The starting design is a 126-residue nanobody (VHH) that sits against a mostly helical surface of its target, a DUF1128 domain-containing protein from Bacillaceae. All structures and outcomes are computed predictions, with no laboratory measurement behind them.

Target: MNLTEATDTNLKYILKEIAAHLQVVNSSIMDPEDYDLDKYDDLKMLYDIVKDKGQLSVSETQAFVQELAEIRK

Starting design: EVQLVESGGGLVQPGGSLRLSCAASGRSVDDLGMAWYRQAPGKGRELVAGITVLSRTDYADSVKGRFTISRDNAKNTLYLQMNSLRPEDTAVYYCAAMFFISSPARLQNPSEFDYWGQGTLVTVSS

The two are predicted to dock like this:
């Protein structure tokens, strides 16, 4: 999947993958409608930081979720 | 647990240069938003320079053009190159870090950082 372009499809994909990696379910922070595509590159870079890591600690997960909240509309 | 140890402070004449180092352990500096704060006697801590996980930087207006923040992943260390030092740069300099800070605005608020070093003193005096 080519994630280079800022599209709604790619945004939905990276948020779904972030949610799976963080083991977060039914959270509004993962709703694609809450993010502007002009923030896609920032979200993609954050996804790249965590995608190949093992399980994050509770404190790291909370910090990552807080950063998503800062990017959110 | 992230631990931060600053070094490189000292006495320097006006117009001189120093490089501060902040050795991090417990986490890669690539996963941390990091900043240098300073505190002069009788004042609160103020941001000097910060760098996000996306390598975006922010500088206090008073240090722009004179100070440069950088990091070296191989040494897991944050640096502050301070050139053209002035007496008003005299302060204790602190390294601060927090996981995943990507927005430069978060660097401006010291309560965003959970991890702090013990500080290194810089004195700029004739």
């Amino acid at each position: 999947m080519n994630l280079t372009e800022a599209t709604d499809t790619n945004l939905k994909y990276i948020l779904k993958e972030i949610a799976a990696h963080l083991q977060v379910v039914n959270s509004s922070i993962m709703d694609p409608e809450d993010y502007d595509l002009d923030k896609y590159d920032d979200l993609k870079m954050l996804y790249d930081i965590v995608k190949d890591k093992g399980q994050l600690s509770v404190s790291e997960t909370q910090a990552f979720v807080q950063e998503l909240a800062e990017i959110r509309k | 647990e992230v631990q931060l140890v600053e070094s490189g402070g000292g006495l320097v004449q006006p117009g001189g240069s120093l490089r501060l180092s902040c050795a991090a352990s417990g986490r890669s500096v690539d996963d941390l938003g990091m900043a240098w704060y300073r505190q002069a006697p009788g004042k609160g801590r103020e941001l000097v320079a910060g760098i996000t996980v996306l390598s975006r930087t922010d500088y206090a207006d008073s240090v722009k053009g004179r100070f440069t923040i950088s990091r070296d992943n191989a040494k897991n260390t944050l640096y502050l190159q301070m050139n053209s030092l002035r007496p008003e740069d005299t302060a204790v300099y602190y390294c601060a870090a927090m996981f995943f800070i990507s927005s430069p605005a978060r660097l401006q608020n010291p309560s965003e950082f959970d991890y702090w070093g013990q500080g290194t003193l810089v004195t700029v005096s004739s």

Numbering is sequential along each chain. In the binder's CDR3 loop, F100 rests on a largely hydrophobic target patch that includes I49, V50, L56, A63 and F64, while binder S102, S103 and R106 make polar contacts with target E67. CDR1 forms salt bridges with target K53 and E60, and CDR2 meets target D42, M45 and I49.

## Round 1: F100I and R106Y

Our calculations indicate that F100I with R106Y strongly disfavors complex formation. The variant has no reliable pose. It gives up both the ring on the hydrophobic patch and the charge that pairs with target E67, and either loss could matter.

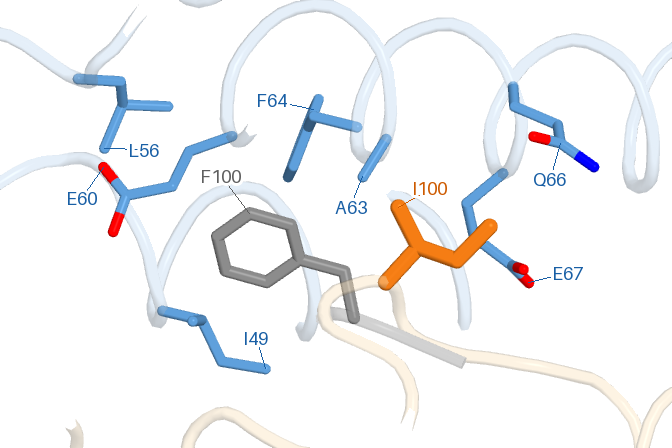
F100I, overlaid on the earlier pose, with the old side chain gray, the new one orange and target residues including I49, L56 and F64 blue. Only one of the repeated predictions is pictured each time, with dashes for its possible hydrogen bonds; some don't hold up in repeat predictions, and the text doesn't count them.

## Round 2: L54A

L54A is predicted to make the binder less potent than the starting design. This CDR2 leucine lies against target D42 and M45. Alanine is probably too short to do so, although the variant's placement is uncertain.

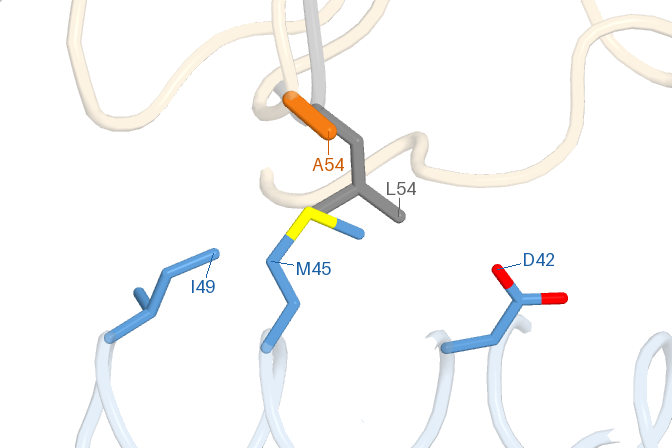
L54A beside target D42, M45 and I49.

## Round 3: V29F

When V29F is modeled, the complex is stabilized, and the variant becomes the running best. Neither side chain touches the target steadily, suggesting an indirect effect through the shape of CDR1. Nearby, binder D30 gains a salt bridge to target K53, and binder D31 packs against that lysine while approaching the like charge of target E60.

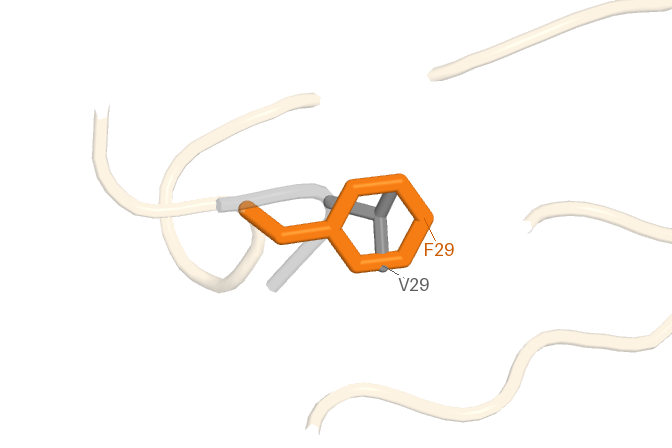
V29F, with no target residue close enough to draw.

## Round 4: D31L and M98Y

D31L with M98Y is predicted to outperform the running best by far, and both replacements are carried forward. Binder L31 packs against target K53 and E60, trading a salt bridge with the former for relief from likely repulsion by the latter. Binder Y98 settles on target A63, which methionine only grazes. Either change could drive the gain.

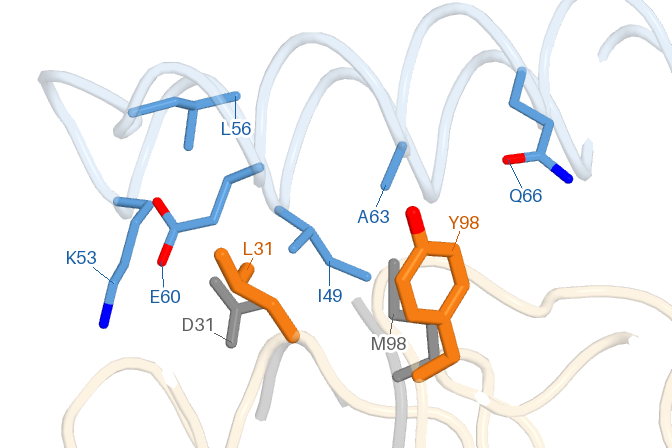
D31L and M98Y with target K53, E60 and A63.

## Round 5: F100L

Calculations indicate that F100L disfavors complex formation relative to the running best. Leucine still meets target V50, A63 and F64 but loses L56 and E60, so it appears to underfill the patch.

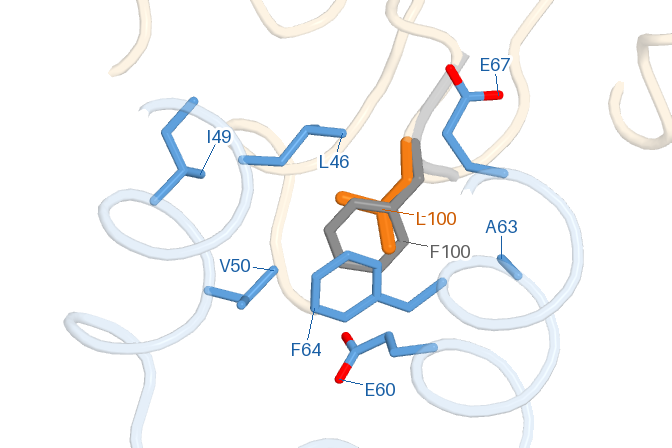
F100L facing target V50, A63 and F64.

## Round 6: R56K and S102Y

R56K with S102Y lowers the binder's predicted potency. Lysine keeps the salt bridge to target D42. Tyrosine reaches target D42 and I71 and retains the backbone hydrogen bond to target E67, but loses serine's side-chain bond there and its packing on target L46. Those losses are a plausible cause, though neither replacement is tested alone.

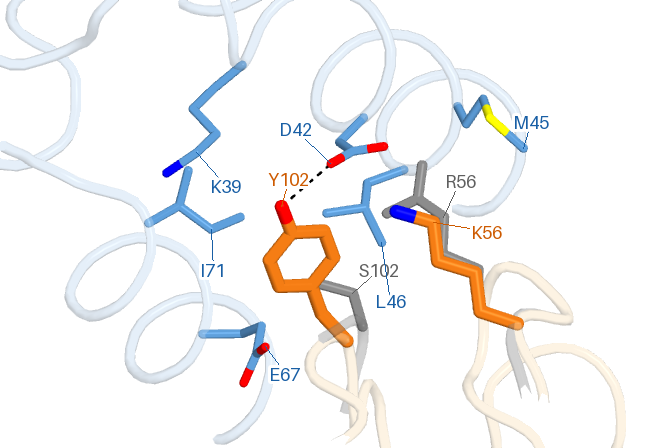
S102Y and R56K near target D42, E67 and I71.

## Round 7: L31D and F100Y

When L31D and F100Y are modeled, the complex is greatly destabilized. Aspartate restores both the salt bridge to target K53 and the like-charge approach to E60. Tyrosine brings a hydroxyl into the hydrophobic patch, gaining target I49 but losing V50 and L56. Both may contribute.

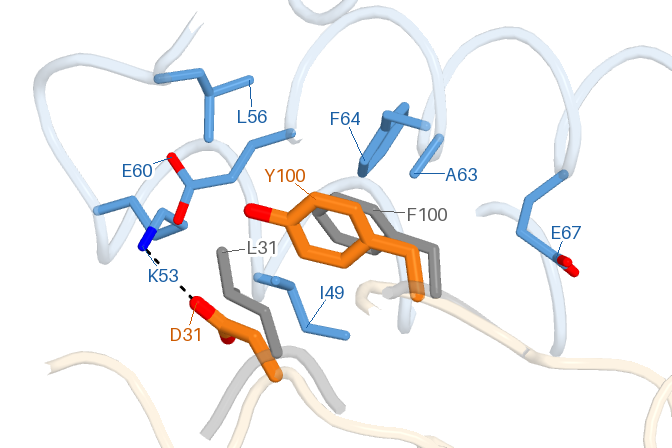
F100Y and L31D with target I49, K53, E60 and F64.

## Round 8: S102M

S102M falls far short of the running best in the predictions. Methionine spreads across target D42, L46, E67 and I71, but the backbone and side-chain hydrogen bonds to E67 disappear. Extra packing seems a poor substitute for serine's compact polar fit.

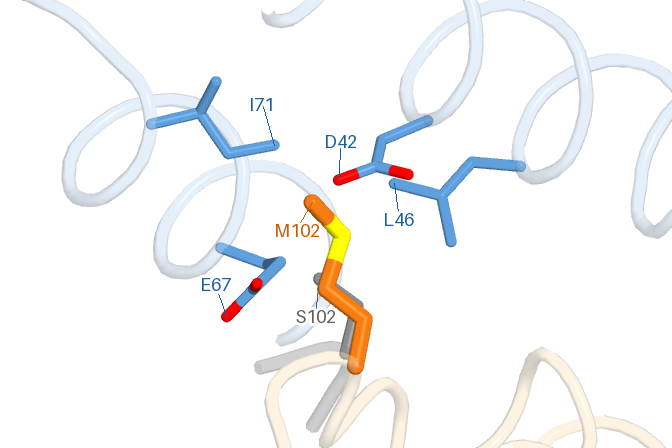
S102M among target D42, L46, E67 and I71.

## Round 9: F99S and S103R

Our calculations indicate that F99S with S103R strongly disfavors the complex, leaving no dependable pose. In the running best, binder F99 covers target E60 and A63, and binder S103 brushes target E67. Lost aromatic packing or crowding by arginine could be responsible.

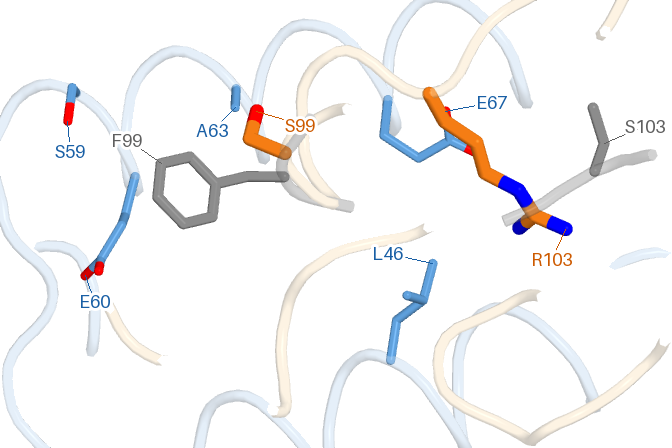
F99S and S103R, overlaid on the earlier pose, near target E60, A63 and E67.

## Round 10: F99L

F99L leaves predicted potency about the same and is not carried forward. Leucine preserves the packing on target E60 and A63, which suggests that hydrophobic bulk suffices here without an aromatic ring.

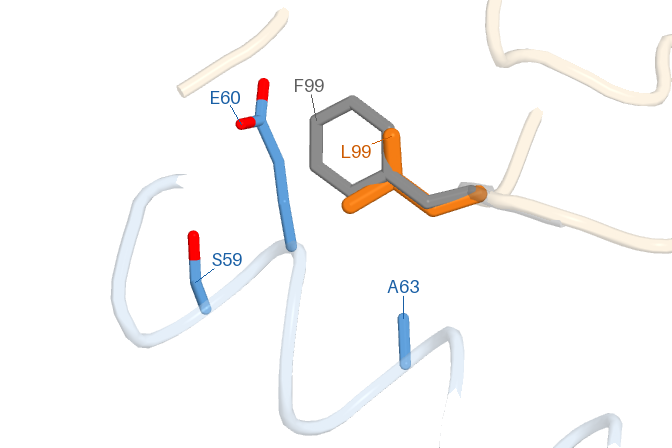
F99L beside target S59, E60 and A63.

## Round 11: F99D and R106G

Modeling F99D with R106G greatly destabilizes the complex, and the binder cannot be placed with confidence. Aspartate would put a negative charge near target E60. Glycine removes the side chain that pairs with target E67 and leans on E70. Both seem ill suited to this acidic helix.

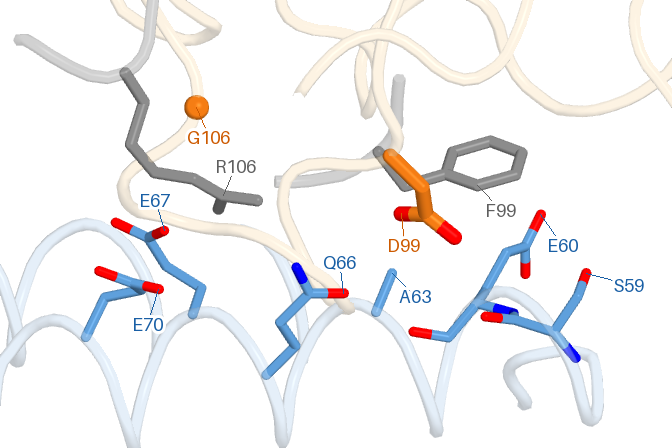
R106G and F99D, overlaid on the earlier pose, near target E60, E67 and E70.

## Round 12: S102L and E112T

S102L with E112T is predicted to underperform the running best by a wide margin. Leucine adds packing on target D42 and M45 but loses the hydrogen bonds to E67, and binder R56 loses its salt bridge to target D42. Threonine removes a like charge near target E70, but any benefit appears outweighed.

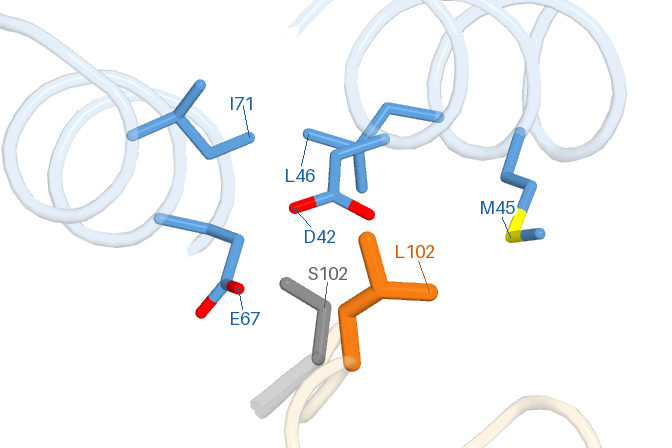
S102L among target D42, M45, L46 and E67.

## Round 13: V53Q and S102F

By our calculations, V53Q with S102F strongly disfavors complex formation, and no reliable pose emerges. Glutamine would bring a polar group near target L46 and I49, while phenylalanine lacks the hydroxyl that bonds to target E67. The result fits the other bulky replacements at binder position 102, without isolating that cause.

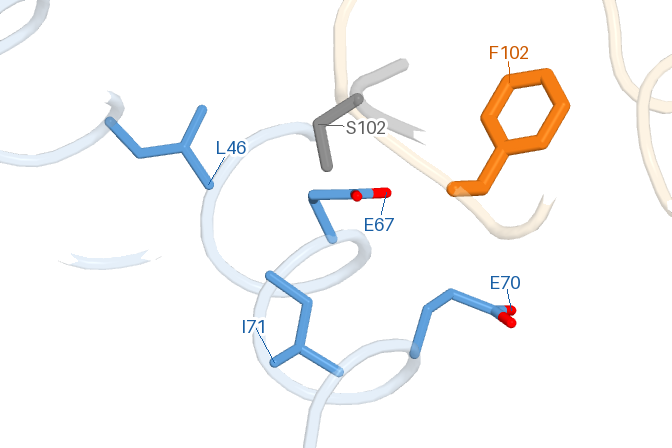
S102F, overlaid on the earlier pose, near target L46, E67 and I71.

## Round 14: G33A and F100W

G33A with F100W is predicted to make the binder more potent, and both enter the running best. Tryptophan extends the packing to target L46 and I49 and forms a hydrogen bond with the backbone of target E60. Its broad ring and NH donor plausibly suit the patch. Binder A33 makes no steady target contact, though it may help indirectly.

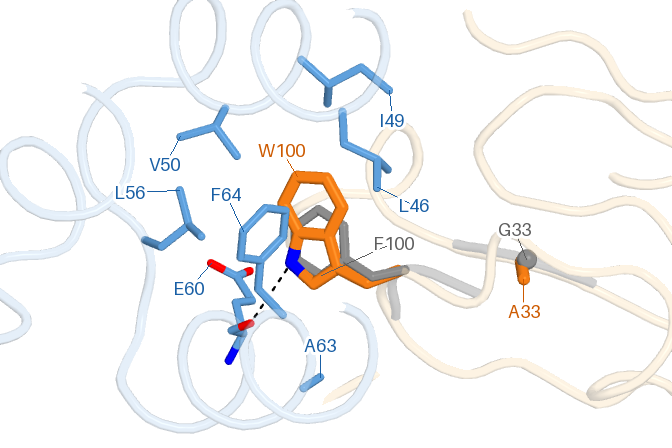
F100W and G33A with target L46, I49, E60 and F64.

## Round 15: V53L and W100F

When V53L and W100F are modeled, the complex is destabilized. Binder L53 gains packing on target I49, but phenylalanine gives up tryptophan's reach to target L46 and I49 and its bond to the E60 backbone. Since binder A33 remains, this supports a role for tryptophan, although V53L may carry its own cost.

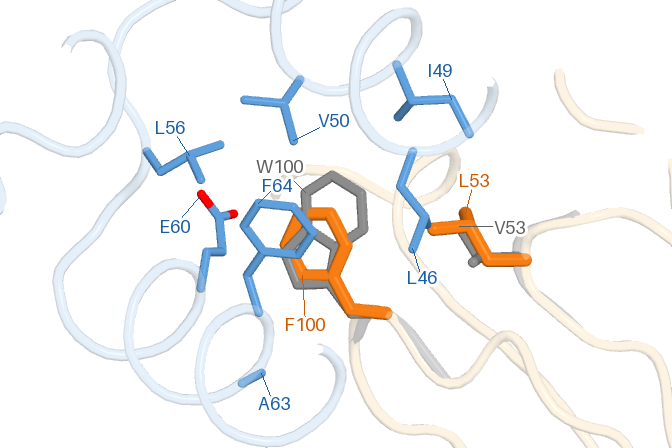
W100F and V53L with target L46, I49, E60 and F64.

## Round 16: I101Y

I101Y ranks far below the running best in the predictions and yields no trustworthy pose. Isoleucine only grazes target E67, so its contacts do not explain the loss. Tyrosine may crowd the interface or reshape CDR3.

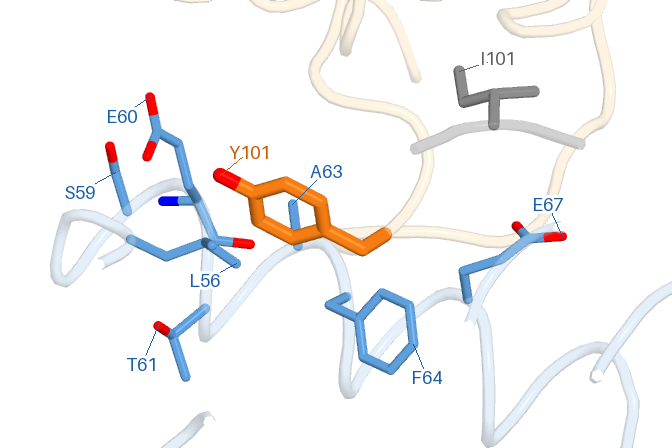
I101Y, overlaid on the earlier pose, near target E60, A63, F64 and E67.

## Round 17: S28E and I101Y

Calculations indicate that S28E with I101Y strongly disfavors the complex, again without a reliable pose. Binder S28 hydrogen-bonds to target K53 and E60, and glutamate might repel the latter. Because I101Y alone causes a large loss, the effect of S28E remains unknown.

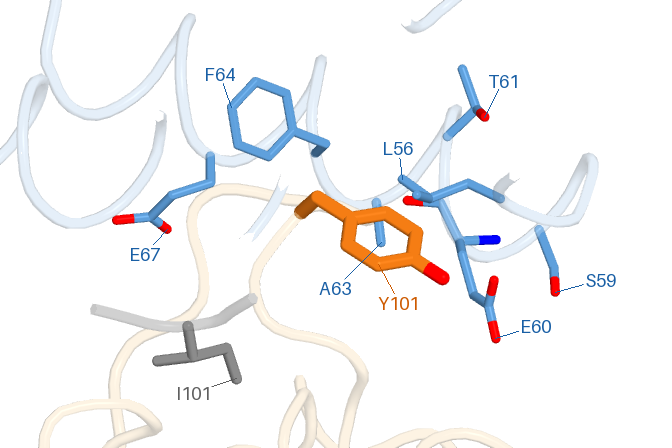
I101Y, overlaid on the earlier pose, beside target L56, E60, F64 and E67.

## The final design and the target's preferences

The overall best is the round 14 design, which carries V29F, D31L, G33A, M98Y and F100W. It is predicted to bind far better than the start, with a confidently modeled interface.

Final design: EVQLVESGGGLVQPGGSLRLSCAASGRSFDLLAMAWYRQAPGKGRELVAGITVLSRTDYADSVKGRFTISRDNAKNTLYLQMNSLRPEDTAVYYCAAYFWISSPARLQNPSEFDYWGQGTLVTVSS

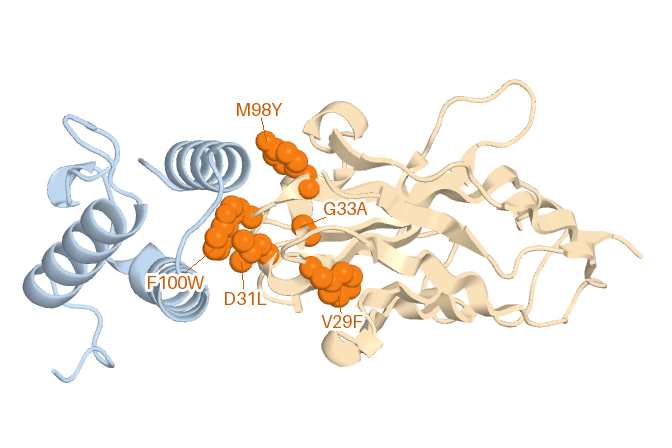
The final complex, with the target pale blue, the binder pale orange and side chains that differ from the start as orange spheres.

The predictions favor a large aromatic residue at binder position 100 to cover the target's hydrophobic patch, with tryptophan, alongside binder A33, faring best. Around it they favor hydrophobic packing from binder L54, from L31 and Y98 as a pair, and from phenylalanine or leucine at 99. Binder F29 appears to help indirectly.

The favored polar arrangement keeps binder S102 hydrogen-bonded to target E67, binder R27, R56 and R106 opposite target E60, D42 and E67 respectively, and binder D30 opposite target K53. The predictions argue against bulk at binder position 102, tyrosine at 101 and smaller side chains at 54 or 100. Less certainly, since the evidence comes from paired replacements, they also argue against removing binder R106 or placing acidic residues near target E60.